The target was an acyl carrier protein from Bacillota, possibly a single domain of it. Its site was a largely helical surface where acidic side chains surrounded hydrophobic patches.

Target sequence: MLQGGESMDAKEIYAKLNELVAEKTGGQQVAPDTNLADLGLDSLDRADVMMRIEDEFSIQFTEEEMTGIATLSDLEKCIEKKLAD

Starting antibody Fv: VH: QVQLVQSGAEVKKPGSSVKVSCKASGGTFSRHGISWVRQAPGQGLEWMGGIIPIFGITNYAQKFQGRVTITADESTSTAYMELSSLRSEDTAVYYCARRIYGDSSILGIWGQGTMVTVSS VL: DIQMTQSPSTLSASVGDRVTITCRASRDIINKVAWYQQKPGKAPKLLIYLASKLPSGVPSRFSGSGSGTEFTLTISSLQPDDFATYYCQQTKYSSPKTFGGGTKVEIK

Modelled complex:
Amino acid sequence: MLQGGESMDAKEIYAKLNELVAEKTGGQQVAPDTNLADLGLDSLDRADVMMRIEDEFSIQFTEEEMTGIATLSDLEKCIEKKLAD
Amino acid sequence: QVQLVQSGAEVKKPGSSVKVSCKASGGTFSRHGISWVRQAPGQGLEWMGGIIPIFGITNYAQKFQGRVTITADESTSTAYMELSSLRSEDTAVYYCARRIYGDSSILGIWGQGTMVTVSS
Amino acid sequence: DIQMTQSPSTLSASVGDRVTITCRASRDIINKVAWYQQKPGKAPKLLIYLASKLPSGVPSRFSGSGSGTEFTLTISSLQPDDFATYYCQQTKYSSPKTFGGGTKVEIK
Repeated sequence: MLQGGESMDAKEIYAKLNELVAEKTGGQQVAPDTNLADLGLDSLDRADVMMRIEDEFSIQFTEEEMTGIATLSDLEKCIEKKLAD
Repeated sequence: QVQLVQSGAEVKKPGSSVKVSCKASGGTFSRHGISWVRQAPGQGLEWMGGIIPIFGITNYAQKFQGRVTITADESTSTAYMELSSLRSEDTAVYYCARRIYGDSSILGIWGQGTMVTVSS
Repeated sequence: DIQMTQSPSTLSASVGDRVTITCRASRDIINKVAWYQQKPGKAPKLLIYLASKLPSGVPSRFSGSGSGTEFTLTISSLQPDDFATYYCQQTKYSSPKTFGGGTKVEIK
């Protein structure tokens, strides 16, 4: 069946993303349109968050995605796309 | 089972450079963070920097910025740490350690250490 | 940078003693602390992560607790193999990885 079964909706994905990012930023919630570069995370912190997302959702990011996704909203959309695969 | 095996001890003169290798075996390499931590004789642990090999993403402790370069070669599953402009204070054991997914800062697997002695 | 202040720097104990080592973070790090054991001439070994979780293979006499800025490592009944130096580390931030100054546990 091409469609069906359980999937996470955008709200669930955002909640988890905020949890993972907040652990790095001191607990503040991050708006969907926030540029990840503006959160003050260094390159290792960003990569760490991205790899924790891989583990949480059982997905794998490409090199371009690891370094290039700009906003939390773009990240959420990328996760939805990979979960649909 | 993953193991980290480091290059052998080095004796260096002040002003020179040292490059220490850290080869991973028995497991995956490219997507696991590698950190470098040093320990001067009788002293505590001091983080120097780290790398994510597949992406070449690095960061360095401010104390070492400009003197340390961390690289990785995926084809040989080997990370490298090069420290330049050596001084006697750089005499230490240099460890590589692998970060664990799910909690980025946890150093779960350690190499055996490489003694670097800086003396005139 | 987060400073990790570890105490005591040295303690003397006998086999069978309950040993407690403390670590204070200069800022709230939630539960993001790891503990390492190091024996002379050997690399550190991960002992506790996320303040209280034990990796596979670590004896159950080791336990960790705390949150916020105060953390403890406890050895419930000290064994001969436990005479070593112990380090805490903040794990909230990937860079810099800040360690405590260490606690050497010696034979009384």

Numbering runs sequentially along each chain. Binder residues are marked VH or VL, and unmarked ones belong to the target. All structures and binding effects were computed, not measured, and may be mistaken. Each step was made on the baseline, the best design up to that point.

Introducing VH F55→H + VH D103→L increased the predicted affinity. In CDR-H2, VH F55 had rested against E63 and M66, whereas the histidine lay against M51 and M66. In CDR-H3, VH D103 had grazed the like-charged D48, and the leucine settled among L20, V21, E23 and V49. VH R31 also gained a hydrogen bond to the M51 backbone and a salt bridge to D55. Removing an acid from an acidic surface plausibly helped, though neither substitution was tested alone. Both entered the baseline.

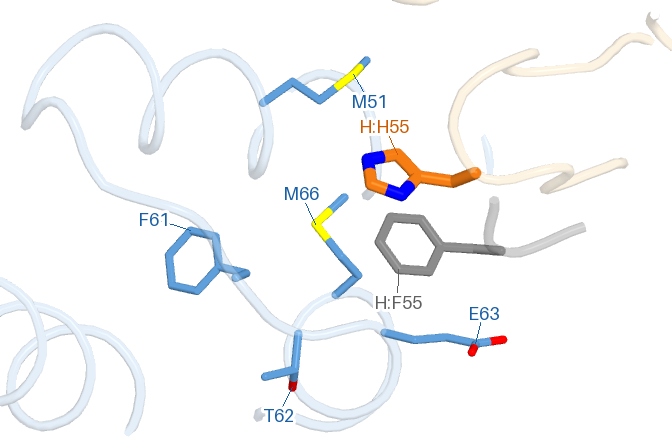
VH F55→H near target M51, E63 and M66, with the old side chain gray, the new one orange and target residues blue. The close-ups each come from a single predicted structure, whose polar contacts are dashed; only those that persist from model to model count as bonds in the text.

In step 2, the VH G50→W form was predicted to grip the target far less tightly. The CDR-H2 glycine had sat at the edge of L44, and with tryptophan the complex could not be modelled reliably. There may have been no room for an indole, since VH W47, I52 and N59 already surrounded L44. The glycine stayed.

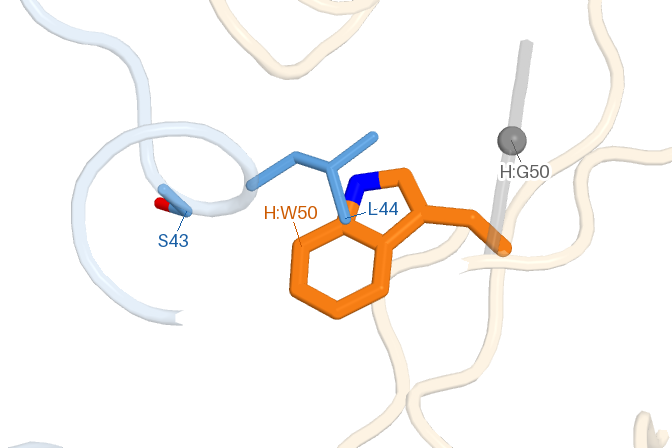
VH G50→W with target S43 and L44.

The computed outcome of VH I54→V + VL K32→Q in step 3 was an improvement. VH I54 had brushed M51, and the valine brushed both M51 and E63. In CDR-L1, glutamine kept the lysine's hydrogen bond to the E23 backbone while giving up its packing against that residue. Beside the valine, VH H55 gained a hydrogen bond to E63, a possible source of the benefit. The pair was carried forward, with the credit unresolved.

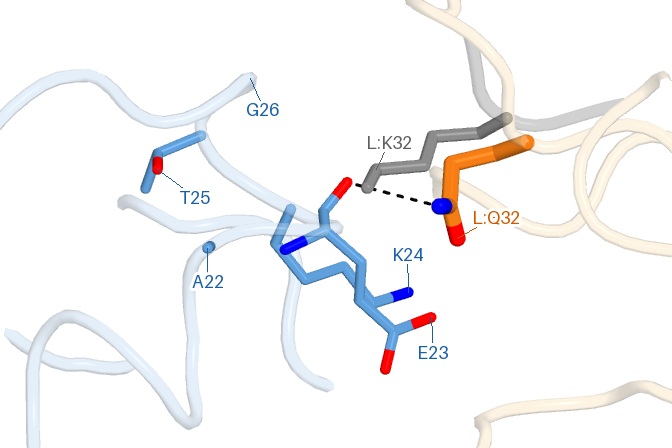
VL K32→Q beside target E23, K24 and T25.

With VH L103→R + VL Q32→F in step 4, modelled engagement was impaired. The arginine formed a salt bridge with E23, which the leucine had only skimmed in this baseline. The phenylalanine leaned on E23 but could not supply the glutamine's hydrogen bond to its backbone. A new charge pair was therefore not enough to carry the combination, and it was dropped.

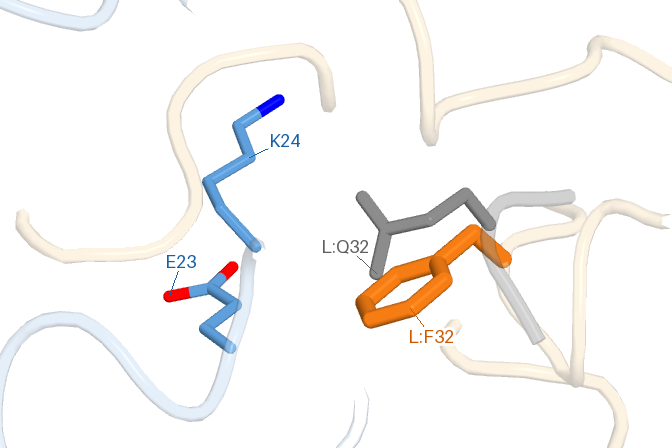
VL Q32→F beside target E23 and K24.

Following VH I51→A in step 5, the binder was expected to bind less tightly. Both side chains made only marginal contact with L44, so the effect appeared indirect. VH I57 gained contact with L44 and VH Y101 with M51, but VH H55 lost its bond to E63, and VH R99 lost its L44 contact and D45 salt bridge. The isoleucine, which may have braced CDR-H2, was retained.

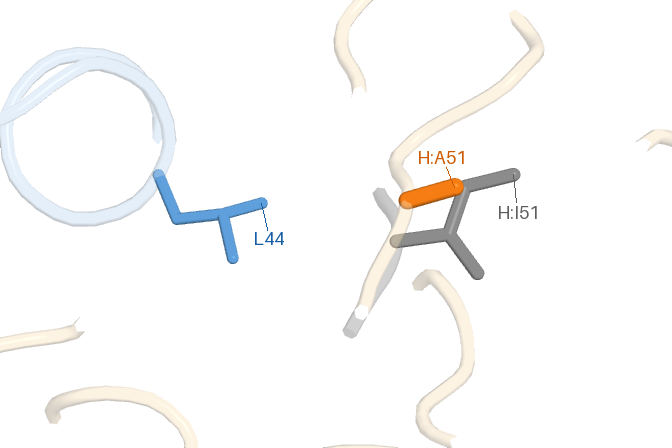
VH I51→A with target L44.

Carrying VH R31→M in step 6, the binder was predicted to bind far worse than the baseline. This CDR-H1 arginine had lain along M51, hydrogen-bonded to its backbone and formed salt bridges with E54 and D55. Methionine, long but uncharged, kept only a faint touch on M51. The VH H55 bond to E63 also disappeared, and new contact between VL L50 and E23 did not compensate. The baseline stood.

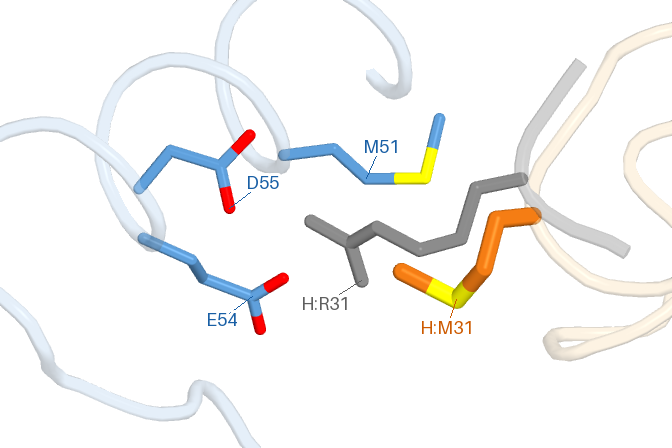
VH R31→M near target M51, E54 and D55.

Introducing VH R31→F + VH G102→W in step 7 sharply decreased the predicted affinity. The phenylalanine hardly reached M51 and replaced none of the arginine's polar interactions, and VH H55 again lost its bond to E63. In CDR-H3, tryptophan spread across L20, D48, V49 and R52, where glycine had merely approached E23 and R52. Losing the arginine could explain the result, leaving the tryptophan's own effect unknown. Neither was kept.

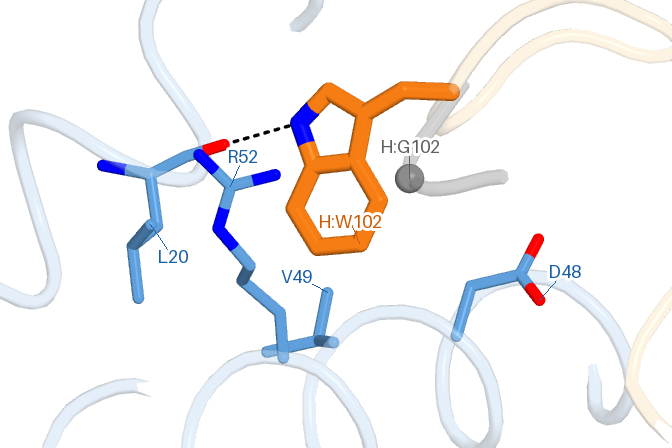
VH G102→W among target L20, D48, V49 and R52.

In step 8, the VL I30→E + VL S94→E form gripped less tightly in the model. The CDR-L1 isoleucine had covered T25 and G26, whereas its replacement only grazed K24. In CDR-L3, glutamate lay against D42 as serine had, now bringing like charges together. Lost packing, repulsion or both could have been responsible, and the pair was discarded.

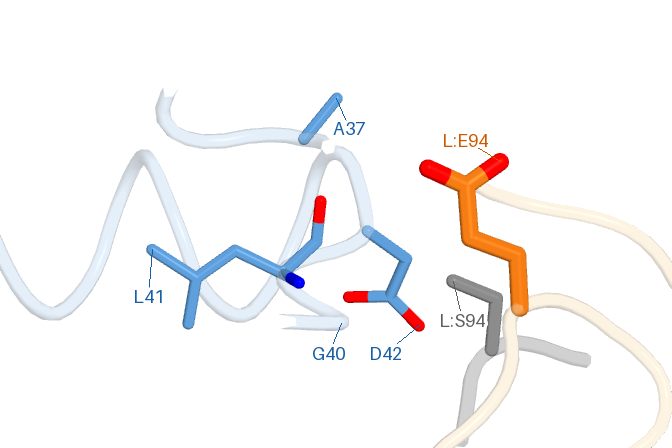
VL S94→E near target G40, L41 and D42.

The predicted outcome of VH R31→L in step 9 was a large loss. Leucine made glancing contact with D48 and M51, without the arginine's salt bridges or backbone hydrogen bond. VL Y93 picked up contact with G40, while the VH H55 bond to E63 was lost. As with methionine, a hydrophobic side chain seemed a poor match for the E54 and D55 carboxylates, so arginine remained.

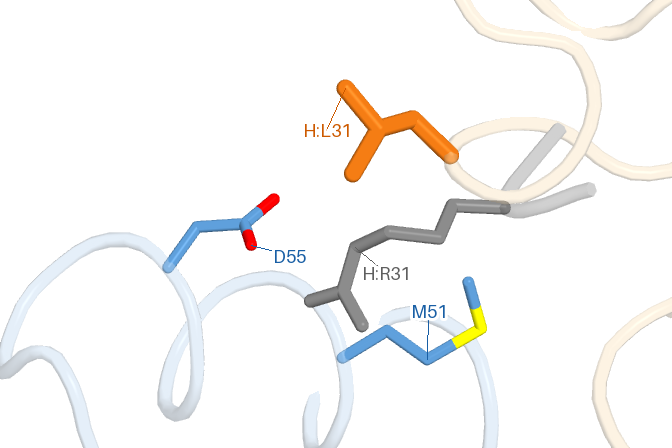
VH R31→L near target M51 and D55, with the old binder laid onto the new pose.

When the binder took on VH I52→Y + VL Q32→M in step 10, its computed engagement weakened. The CDR-H2 tyrosine kept the isoleucine's contacts with L44 and M51, reached A47 and hydrogen-bonded to D48. However, VH R99 lost its salt bridge to D48, perhaps through competition, and VH H55 lost its bond to E63. The methionine rested on E23 and K24 but, like phenylalanine earlier, lacked the hydrogen bond to the E23 backbone. Both were set aside.

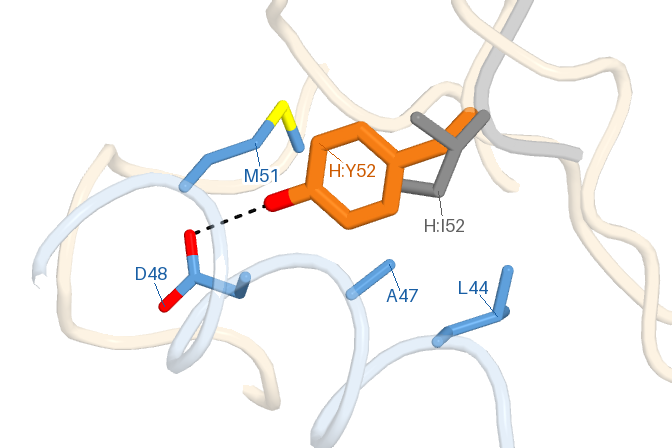
VH I52→Y among target L44, A47, D48 and M51.

Following VH R31→V + VL L50→E in step 11, predicted binding was much weaker. Valine preserved packing against M51 but none of the arginine's polar bonds. In CDR-L2, glutamate replaced a lightly contacting leucine and put negative charge close to E23. The backbones of VH L103 and S104 gained hydrogen bonds to E23, yet both substitutions looked electrostatically unfavorable, and the baseline was unchanged.

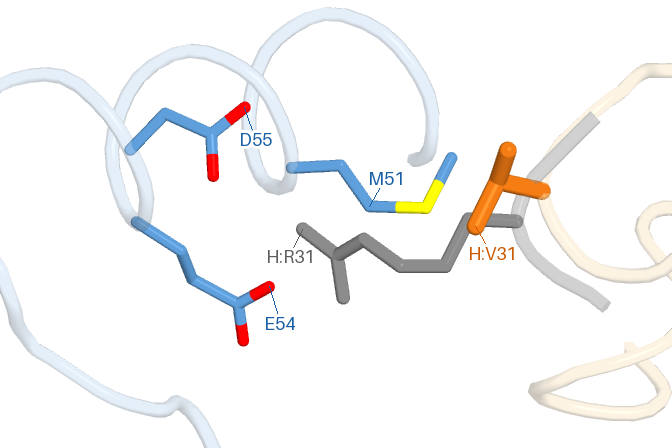
VH R31→V near target M51, E54 and D55.

Carrying VH N59→P in step 12, the binder was expected to bind worse than the baseline. Proline still touched L44 but lost the asparagine's hydrogen bond to D42. The neighboring VH T58 also lost its backbone hydrogen bond to S43, suggesting that the rigid ring had disturbed this end of CDR-H2. The asparagine was kept.

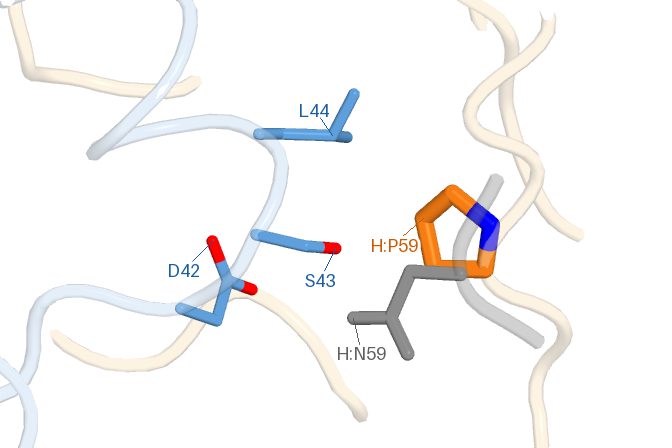
VH N59→P beside target D42, S43 and L44.

Introducing VH G102→Y in step 13 increased the predicted affinity. Where glycine had offered almost nothing, the ring nestled against L20, D48, V49 and R52, and the tyrosine hydrogen-bonded to the L20 backbone. The backbones of VH L103 and S104 gained bonds to K24 and D45, respectively, and VH N59 gained packing against D42. Tryptophan had reached the same patch, but this time VH R31 was intact. Filling that space with a polar-tipped ring probably explained the gain, and this design became the baseline.

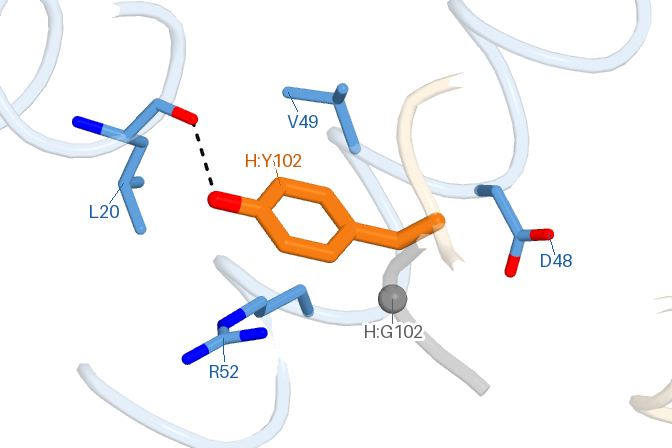
VH G102→Y among target L20, D48, V49 and R52.

In step 14, the VH L103→I + VL T91→S form had a looser predicted grip. Isoleucine touched V21, E23, K24 and V49, more widely than leucine, but lost the backbone hydrogen bond to K24. The CDR-L3 serine kept the threonine's own backbone bond to K24. Meanwhile VH Y102 lost its hold on L20 and V49. The β-branched neighbor may have shifted the tyrosine, although the serine could not be ruled out. Neither was adopted.

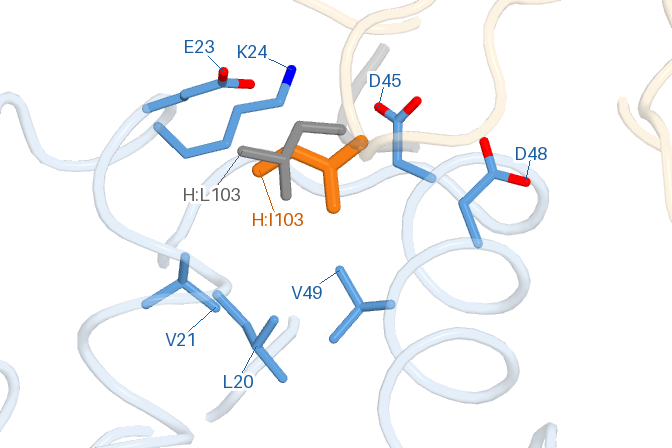
VH L103→I near target V21, E23, K24 and V49.

The modelled outcome of VH N59→L + VH S104→H in step 15 was a large loss. Leucine stayed against D42 and L44 but, like proline, could not hydrogen-bond to D42. Histidine bonded to E23 and leaned on K24, giving up the serine's backbone bond to D45. VH H55 also came away from E63, and VH I57 from T67, so the disturbance seemed to extend along CDR-H2. The pair was dropped.

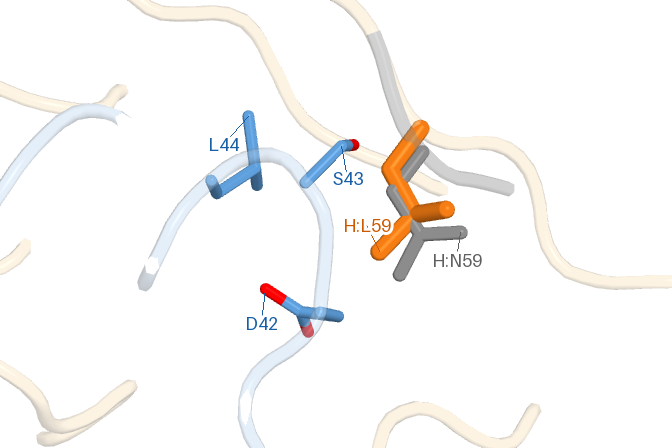
VH N59→L beside target D42, S43 and L44.

The best design was the one from step 13, carrying VH I54→V + VH F55→H + VH G102→Y + VH D103→L + VL K32→Q. It was predicted to bind far better than the start, with a confidently modelled interface.

Final sequence: VH: QVQLVQSGAEVKKPGSSVKVSCKASGGTFSRHGISWVRQAPGQGLEWMGGIIPVHGITNYAQKFQGRVTITADESTSTAYMELSSLRSEDTAVYYCARRIYYLSSILGIWGQGTMVTVSS VL: DIQMTQSPSTLSASVGDRVTITCRASRDIINQVAWYQQKPGKAPKLLIYLASKLPSGVPSRFSGSGSGTEFTLTISSLQPDDFATYYCQQTKYSSPKTFGGGTKVEIK

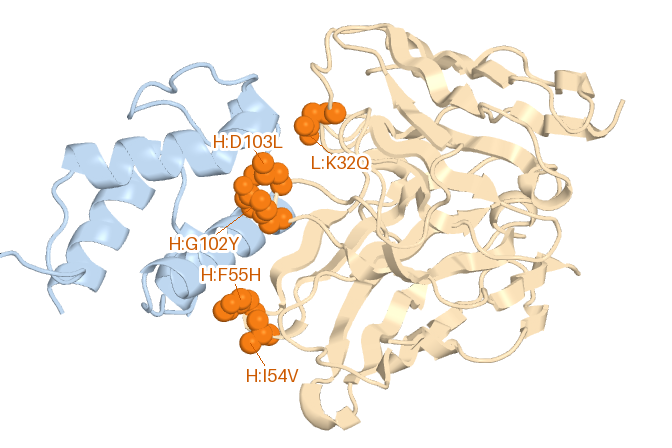
The whole final complex, with the target pale blue, the binder pale orange and side chains that differ from the start as orange spheres.

Overall, the predictions favored a binder that met this target's acids with positive or hydrogen-bonding groups while covering its hydrophobic patches. The clearest preference was for arginine at VH 31, facing M51, E54 and D55, as every hydrophobic replacement came with a large predicted loss. VH R99 similarly paired with D45 and D48. Single substitutions also supported tyrosine at VH 102 against L20 and V49, asparagine at VH 59 beside D42, isoleucine at VH 51 and glycine at VH 50. Evidence from paired substitutions was less direct, but favored histidine at VH 55 near E63, glutamine at VL 32 for the E23 backbone, leucine at VH 103 by V21, and isoleucine at VH 52 and VL 30.

The predictions argued against added acids near D42 or E23, bulky rings around L44, and proline at VH 59. Extra contacts at a substituted position tended not to pay when established hydrogen bonds or salt bridges were lost elsewhere.